Design review of a minibinder against chloroplast thioredoxin M

The starting design was an 85-residue helical minibinder, modelled with its first helix lying against the target, the M-type thioredoxin of green plant chloroplasts.

Target sequence: MALVARRAAVPSARSSARPAFARAAPRRSVVVRAEAGAVNDDTFKNVVLESSVPVLVDFWAPWCGPCRIIAPVVDEIAGEYKDKLKCVKLNTDESPNVASEYGIRSIPTIMVFKGGKKCETIIGAVPKATIVQTVEKYLN

Starting design: DDEFRRLAVRFILRLNNHVDYPDEPVPDSLRPRLERLDAILDSADDSGELAAAMAEFLDENDDYIRAAFPDLRDDMDRLRRAARQ

The predicted pose of the binder on its target:
Amino acid sequence: MALVARRAAVPSARSSARPAFARAAPRRSVVVRAEAGAVNDDTFKNVVLESSVPVLVDFWAPWCGPCRIIAPVVDEIAGEYKDKLKCVKLNTDESPNVASEYGIRSIPTIMVFKGGKKCETIIGAVPKATIVQTVEKYLN
Amino acid sequence: DDEFRRLAVRFILRLNNHVDYPDEPVPDSLRPRLERLDAILDSADDSGELAAAMAEFLDENDDYIRAAFPDLRDDMDRLRRAARQ
């Protein structure tokens, strides 16, 4: 005996209100996310060492699982610090000379450059807050 | 040439990750051999010096690496092919 006619809540309606179901966003302005650019052996000097703002370099490779955790974090930072910090990614498979020159033995590795000099090295997949705290020491 | 150095850096990075975070014990002799190869990569101006050092390293460690780290087998084959004349 199912005596509980819980009105399961057929919430009637109230009213309401606005017809939201047709709001597929055909004209919504898509926010273009800033992404970190790429750098390689040929462009590293001009893009990183000769930059007028500090540069965050993300050293990665396609076979590196933990690098996939860091990649979107670097993209977020690039958007949040546009104009104050340049963020770039270097694929160590494609750019062995820069990787060798800076002694990259483990990835992911993030380096911060300012004034043509390496200022910081962060090894491993670390939280965004750690990266942000590090780069903020070198802004402006 | 550029292809050989690219393959060598990739191999060394991948092998270093295995040695630094091993699932099973790694032979005590592997780290010193890898460190020697690393030093030549950093200092060699001549790709022939790197190729010779890599060939020696591979000859010394091939059977172990192929068994312990199957994901490196293709990299090793490509390195040997790139080093041949």

Along helix 1, binder R6 and R10 leaned on target D93, with R10 forming a salt bridge, and binder V9 rested against target P96. Binder L13 sat among target W63, T92, I104, R105 and S106, while binder R14 and N17 also met W63. From helix 2, binder D38 formed a salt bridge with target R105. All structures and outcomes here were computed predictions, and nothing was measured in a laboratory.

1. The binder mutation R10W had a negative predicted effect relative to the starting design. Arginine had paired its positive charge with target D93, and with tryptophan there the binder could not be placed reliably. The lost salt bridge or the bulk of the ring may have been responsible. R10 was kept.

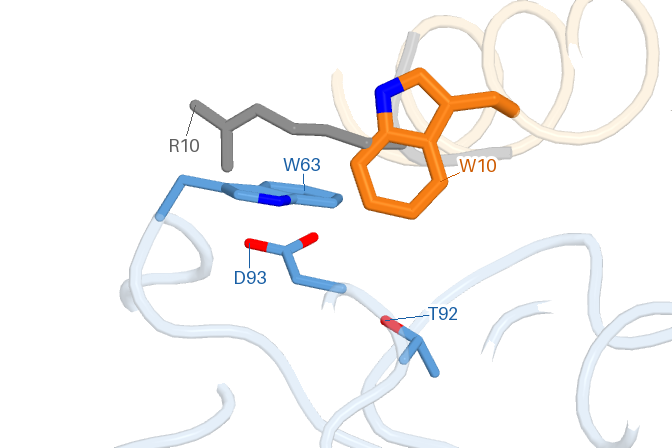
R10W is shown with the old side chain in gray, the new one in orange, and target W63, T92 and D93 in blue. Throughout, dashed lines are the polar contacts of just the one model drawn; some don't hold up in repeat predictions, and the text doesn't count them.

2. Together, R5S, R10E and N16Y made a far poorer predicted binder than the start. Binder R5 had grazed target P96, N97 and S100, and binder N16 had grazed target R105. The mutant had no dependable binding geometry. Glutamate at position 10 would face target D93 with a like charge, a plausible cause that could not be separated from the other mutations.

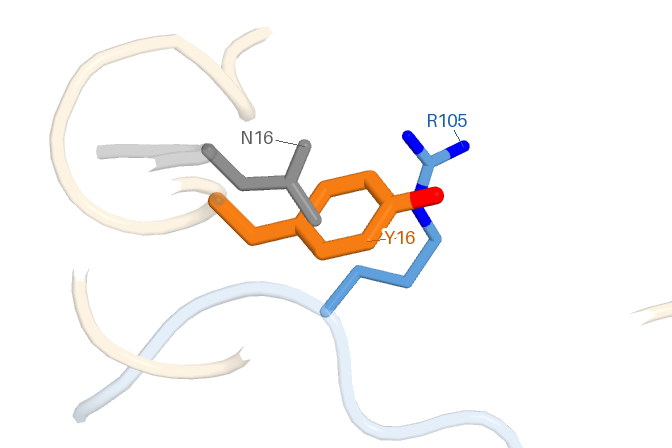
N16Y is shown near target R105, with the mutant laid onto the earlier design's pose.

3. R14K was about neutral in its predicted effect. Lysine lay against target W63 as arginine had, suggesting that either long, positively charged side chain could cover the aromatic ring. Binder R5 gained a hydrogen bond to target N97, and binder N16 settled against target R105, without a net benefit. The starting design remained the best design so far.

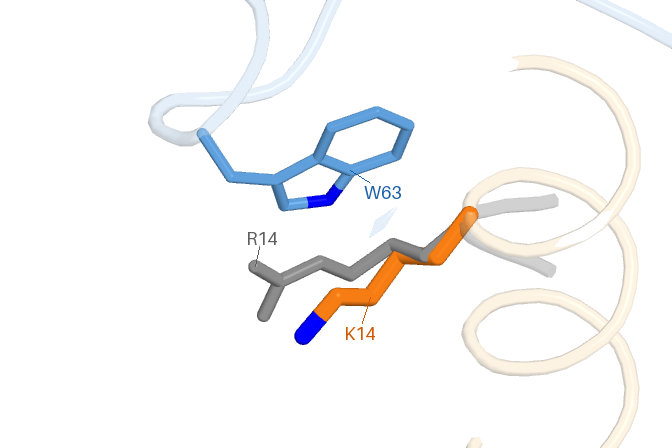
R14K is shown beside target W63.

4. With E35R, predicted binding was essentially unchanged. Neither glutamate nor arginine at this helix 2 position kept a consistent contact with the target, which probably explained why reversing the charge mattered so little. The mutation was not kept.

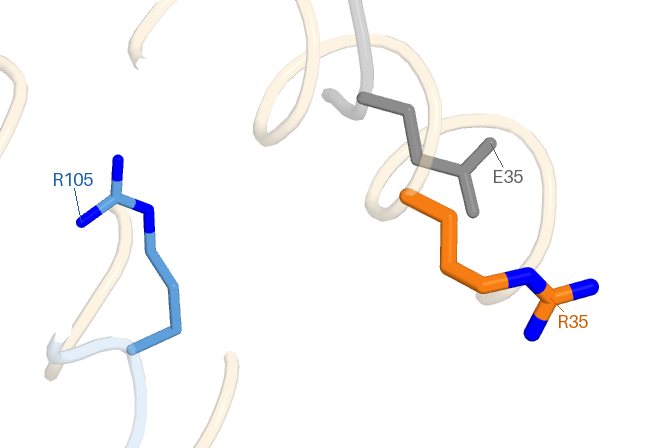
E35R is shown with target R105.

5. The mutant carrying L13I, E35D and D42Q was a far better predicted binder and became the best design so far. Like leucine, binder I13 touched target W63, T92, R105 and S106, but it traded I104 for I107. Isoleucine branches closer to the backbone, which may have suited the shape of this partly hydrophobic site. Binder D35 formed a salt bridge with target R105 that the longer glutamate had not made, while binder D38 lost its own. Binder Q42 brushed target S100 and G103, where aspartate had made no lasting contact.

Elsewhere, binder R5 gained a hydrogen bond to target N97, and binder N16 and N17 closed against target R105 and S106, respectively. All three mutations were carried forward, and none could be credited alone.

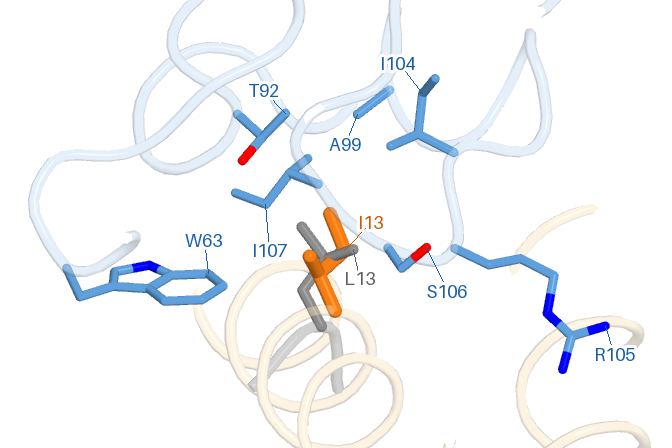
L13I is shown among target W63, T92, A99, I104, R105, S106 and I107.

6. Combining R10K, I13Y and R14M had a strongly negative predicted effect against the new best design so far. The original residues had supplied the salt bridge to target D93, the fit between target W63 and I107, and further cover for W63. Their replacements left the binder's placement uncertain. Tyrosine may have been too large for the site at position 13, although the other mutations could also have contributed.

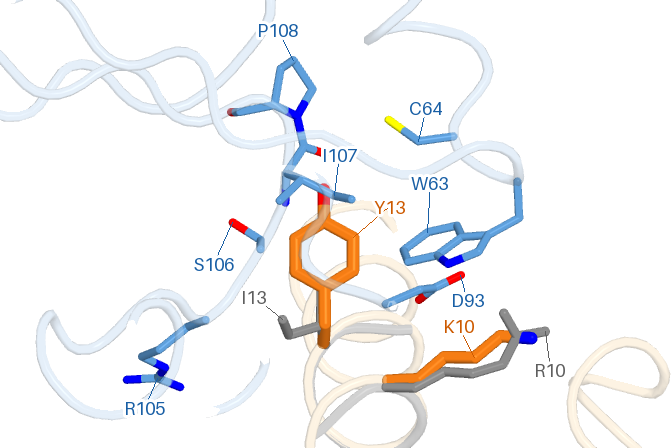
I13Y and R10K are shown near target W63, C64, D93 and R105 to P108, with the mutant laid onto the earlier design's pose.

7. F4L, D35E and R84G gave a much poorer predicted binder. Positions 4 and 84, in helix 1 and a loop, had no regular contact with the target before or after. Restoring glutamate at position 35 reduced the salt bridge with target R105 to a glancing touch. Binder D38 resumed its bridge to R105, and binder R31 no longer held a like charge near it, but these changes did not compensate. This hinted that D35 was the better partner for R105, though effects of F4L or R84G on the binder's fold could not be excluded.

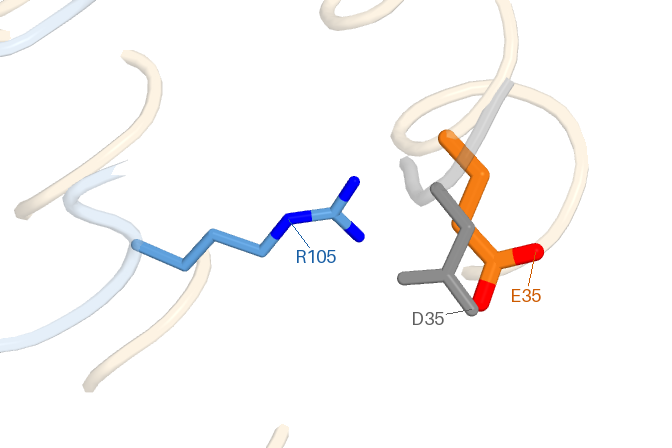
D35E is shown beside target R105.

8. The predicted effect of I13E alone was strongly negative. Isoleucine had nestled among target W63, T92, R105, S106 and I107, whereas the glutamate mutant found no convincing position on the target. Burying a carboxylate strips away its water, and the nearby R105 apparently did not repay that cost.

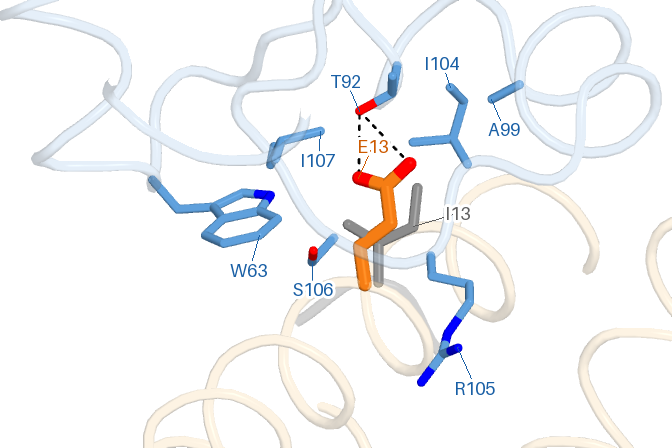
I13E is shown among target W63, T92, A99 and I104 to I107.

9. I13F, also tested alone, produced a far poorer predicted binder. The close fit of isoleucine between target W63 and I107 gave way to a complex too uncertain to interpret. Because phenylalanine is also nonpolar, the result suggested that the site selected for size and shape as well as hydrophobicity. I13 stayed.

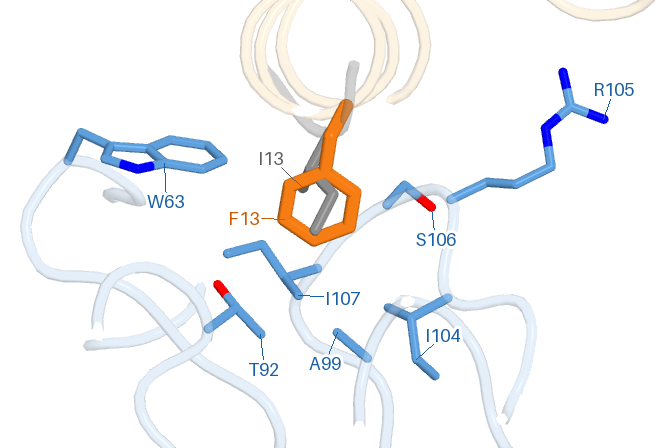
I13F is shown among target W63, T92, A99 and I104 to I107.

10. D38S had a positive predicted effect, and this mutant became the best design so far. With binder D35 holding target R105, D38 had been only skimming that arginine, and serine made no persistent target contact. The gains appeared elsewhere: binder I13 added contact with target I104, and binder Q42 hydrogen-bonded to the backbone of target E101. Replacing a redundant charge with a small neutral side chain may have let both helices seat more favorably.

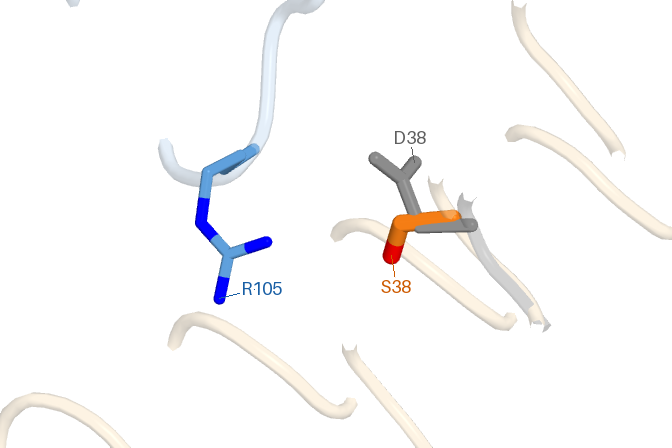
D38S is shown with target R105.

11. Adding N16D, Y21F and Q42F to that design made it a much poorer predicted binder, with no trustworthy arrangement on the target. Binder N16 had hydrogen-bonded to both the backbone and side chain of target R105, and binder Q42 to the backbone of target E101. Binder Y21, in a loop, had only brushed target I123 and G124. Aspartate and phenylalanine lack the hydrogen-bond donor of an amide side chain, so lost bonds at positions 16 and 42 were a likely explanation, though neither was tested alone.

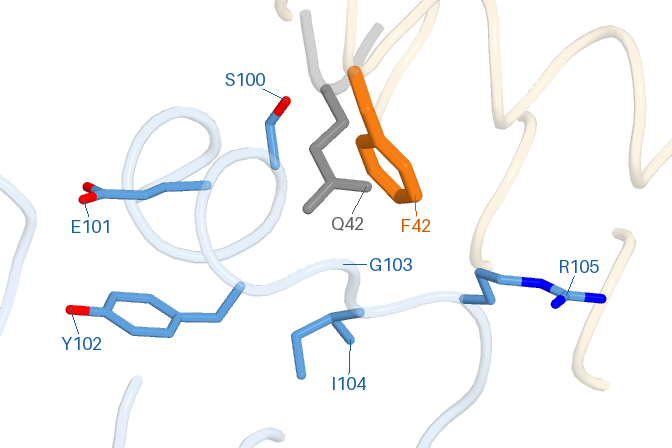
Q42F is shown beside target S100, E101, Y102, G103, I104 and R105.

12. For S38W, the predicted effect was negative. Where serine had stood clear, tryptophan pressed against target S100, G103, I104 and R105, and the backbone hydrogen bond from binder Q42 moved from target E101 to S100. The added contact did not help, perhaps because such a large ring disturbed the seating of helix 2. S38 was retained.

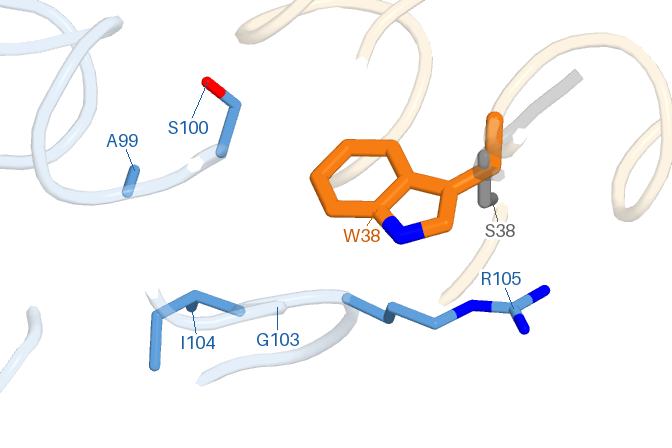
S38W is shown with target A99, S100, G103, I104 and R105.

13. D2A made no appreciable difference to predicted binding and was not kept. Neither aspartate nor alanine at the start of helix 1 engaged the target, consistent with a position outside the interface.

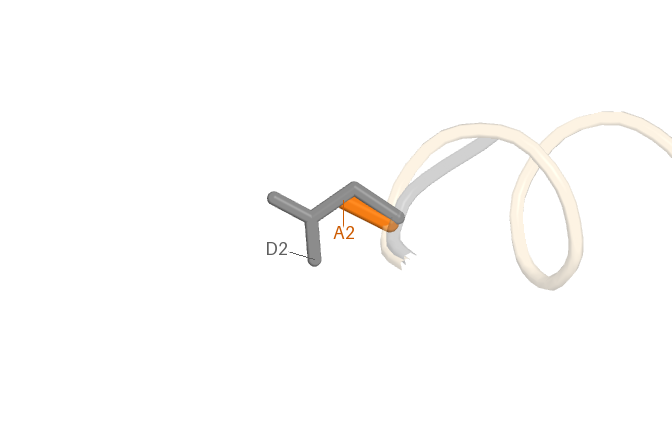
D2A is shown with no target residue close enough to be drawn.

14. The combination of D20N, S38F and L41K was predicted to bind about as well as the best design so far. Binder position 20 touched target S106 lightly in both forms. Binder F38 lay against target G103 and R105, and binder K41 replaced leucine's packing against target S100 with a hydrogen bond. Binder R6 and N17 gained contact with target P96 and I107, respectively.

Binder Q42 again switched from the backbone of target E101 to that of S100, so that switch alone was unlikely to explain the S38W result. An aromatic ring at position 38 was tolerated in this company, but none of these mutations was carried forward.

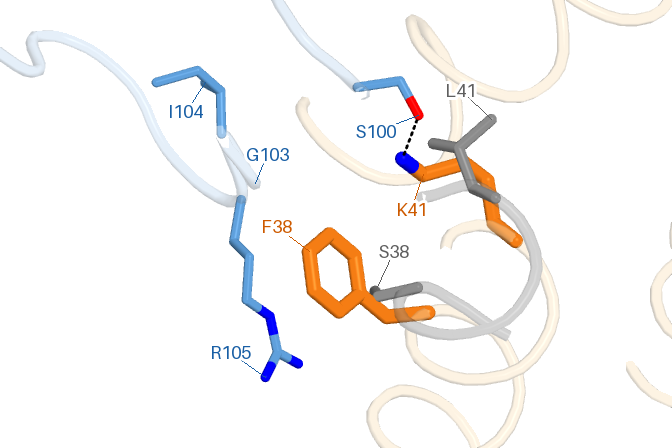
S38F and L41K are shown with target S100, G103, I104 and R105.

15. D59R was roughly neutral for predicted binding. This helix 3 position stayed out of the interface with either charge. Binder Q42 picked up contact with target G103 to no evident advantage, and D59 remained.

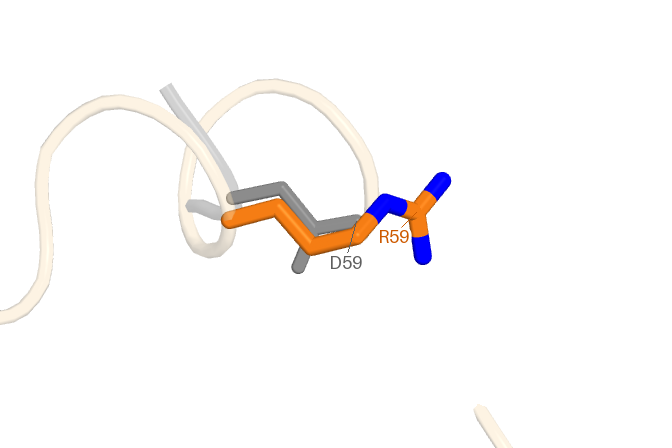
D59R is shown with no target residue near enough to appear.

16. I13F, D35V and L41R together had a large negative predicted effect, and the binder's position became unreliable. The mutations replaced the isoleucine between target W63 and I107, the acid paired with target R105, and the leucine resting on target S100. I13F had been very damaging alone in an earlier design and may have sufficed here, so little could be learned about the other two.

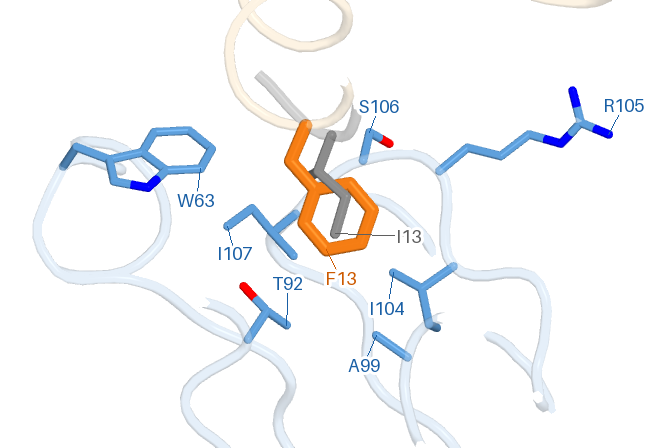
I13F is shown with target W63, T92, A99 and I104 to I107.

17. The mutant with R14W, D35E and Q42R was a far poorer predicted binder than the best design so far. Binder W14 preserved the contact with target W63, and binder H18 joined it. However, binder E35 only grazed target R105, losing the salt bridge. Binder R42 gave up the hydrogen bond to target E101, lay against target G103 and brought a positive charge close to R105. Less attraction and more repulsion around R105 offered a reasonable explanation, although no mutation was isolated.

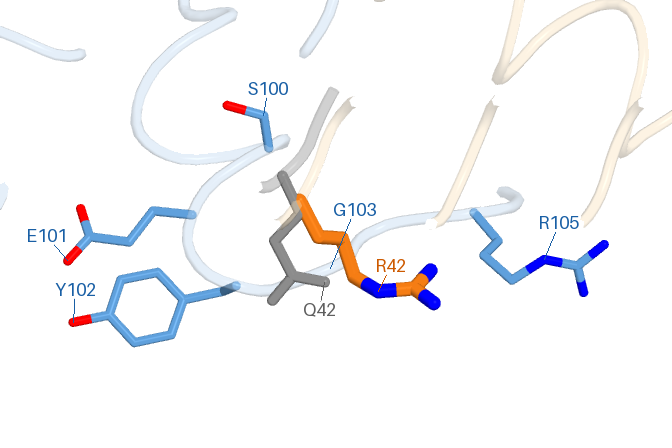
Q42R is shown with target S100, E101, Y102, G103 and R105.

The best design overall was mutant 10, which carried L13I, E35D, D38S and D42Q. It was a far better predicted binder than the start, and its interface was modelled with confidence.

Final design: DDEFRRLAVRFIIRLNNHVDYPDEPVPDSLRPRLDRLSAILQSADDSGELAAAMAEFLDENDDYIRAAFPDLRDDMDRLRRAARQ

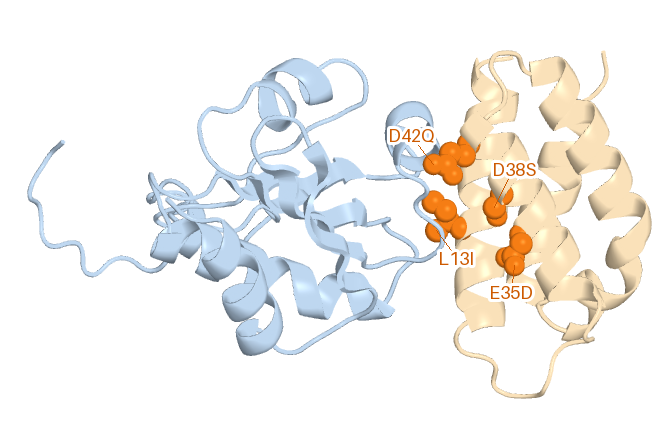
The whole final complex is shown with the target in pale blue, the binder in pale orange, and side chains that differ from the start as orange spheres.

The predictions favored a first helix centered on a compact, branched hydrophobic residue, I13, fitted among target W63, T92 and I104 to I107. Around it, they favored arginine at binder position 10 for target D93, and arginine or lysine at 14 against target W63. Binder amides N16 and N17 hydrogen-bonded to the backbone of target R105 and I107, binder V9 covered target P96, and binder R5 bonded to target N97 and S100, though none of these four was tested alone.

On helix 2, the favored pattern was aspartate at 35 paired with target R105, a small neutral serine at 38, and glutamine at 42 reaching the backbone of target E101, with binder L41 against target S100. The predictions argued most directly against glutamate or phenylalanine at 13 and tryptophan at 10 or 38. From combined mutations only, they also discouraged tyrosine at 13, lengthening D35 to glutamate, removing the amides at 16 and 42, and placing like charges beside target D93 or R105.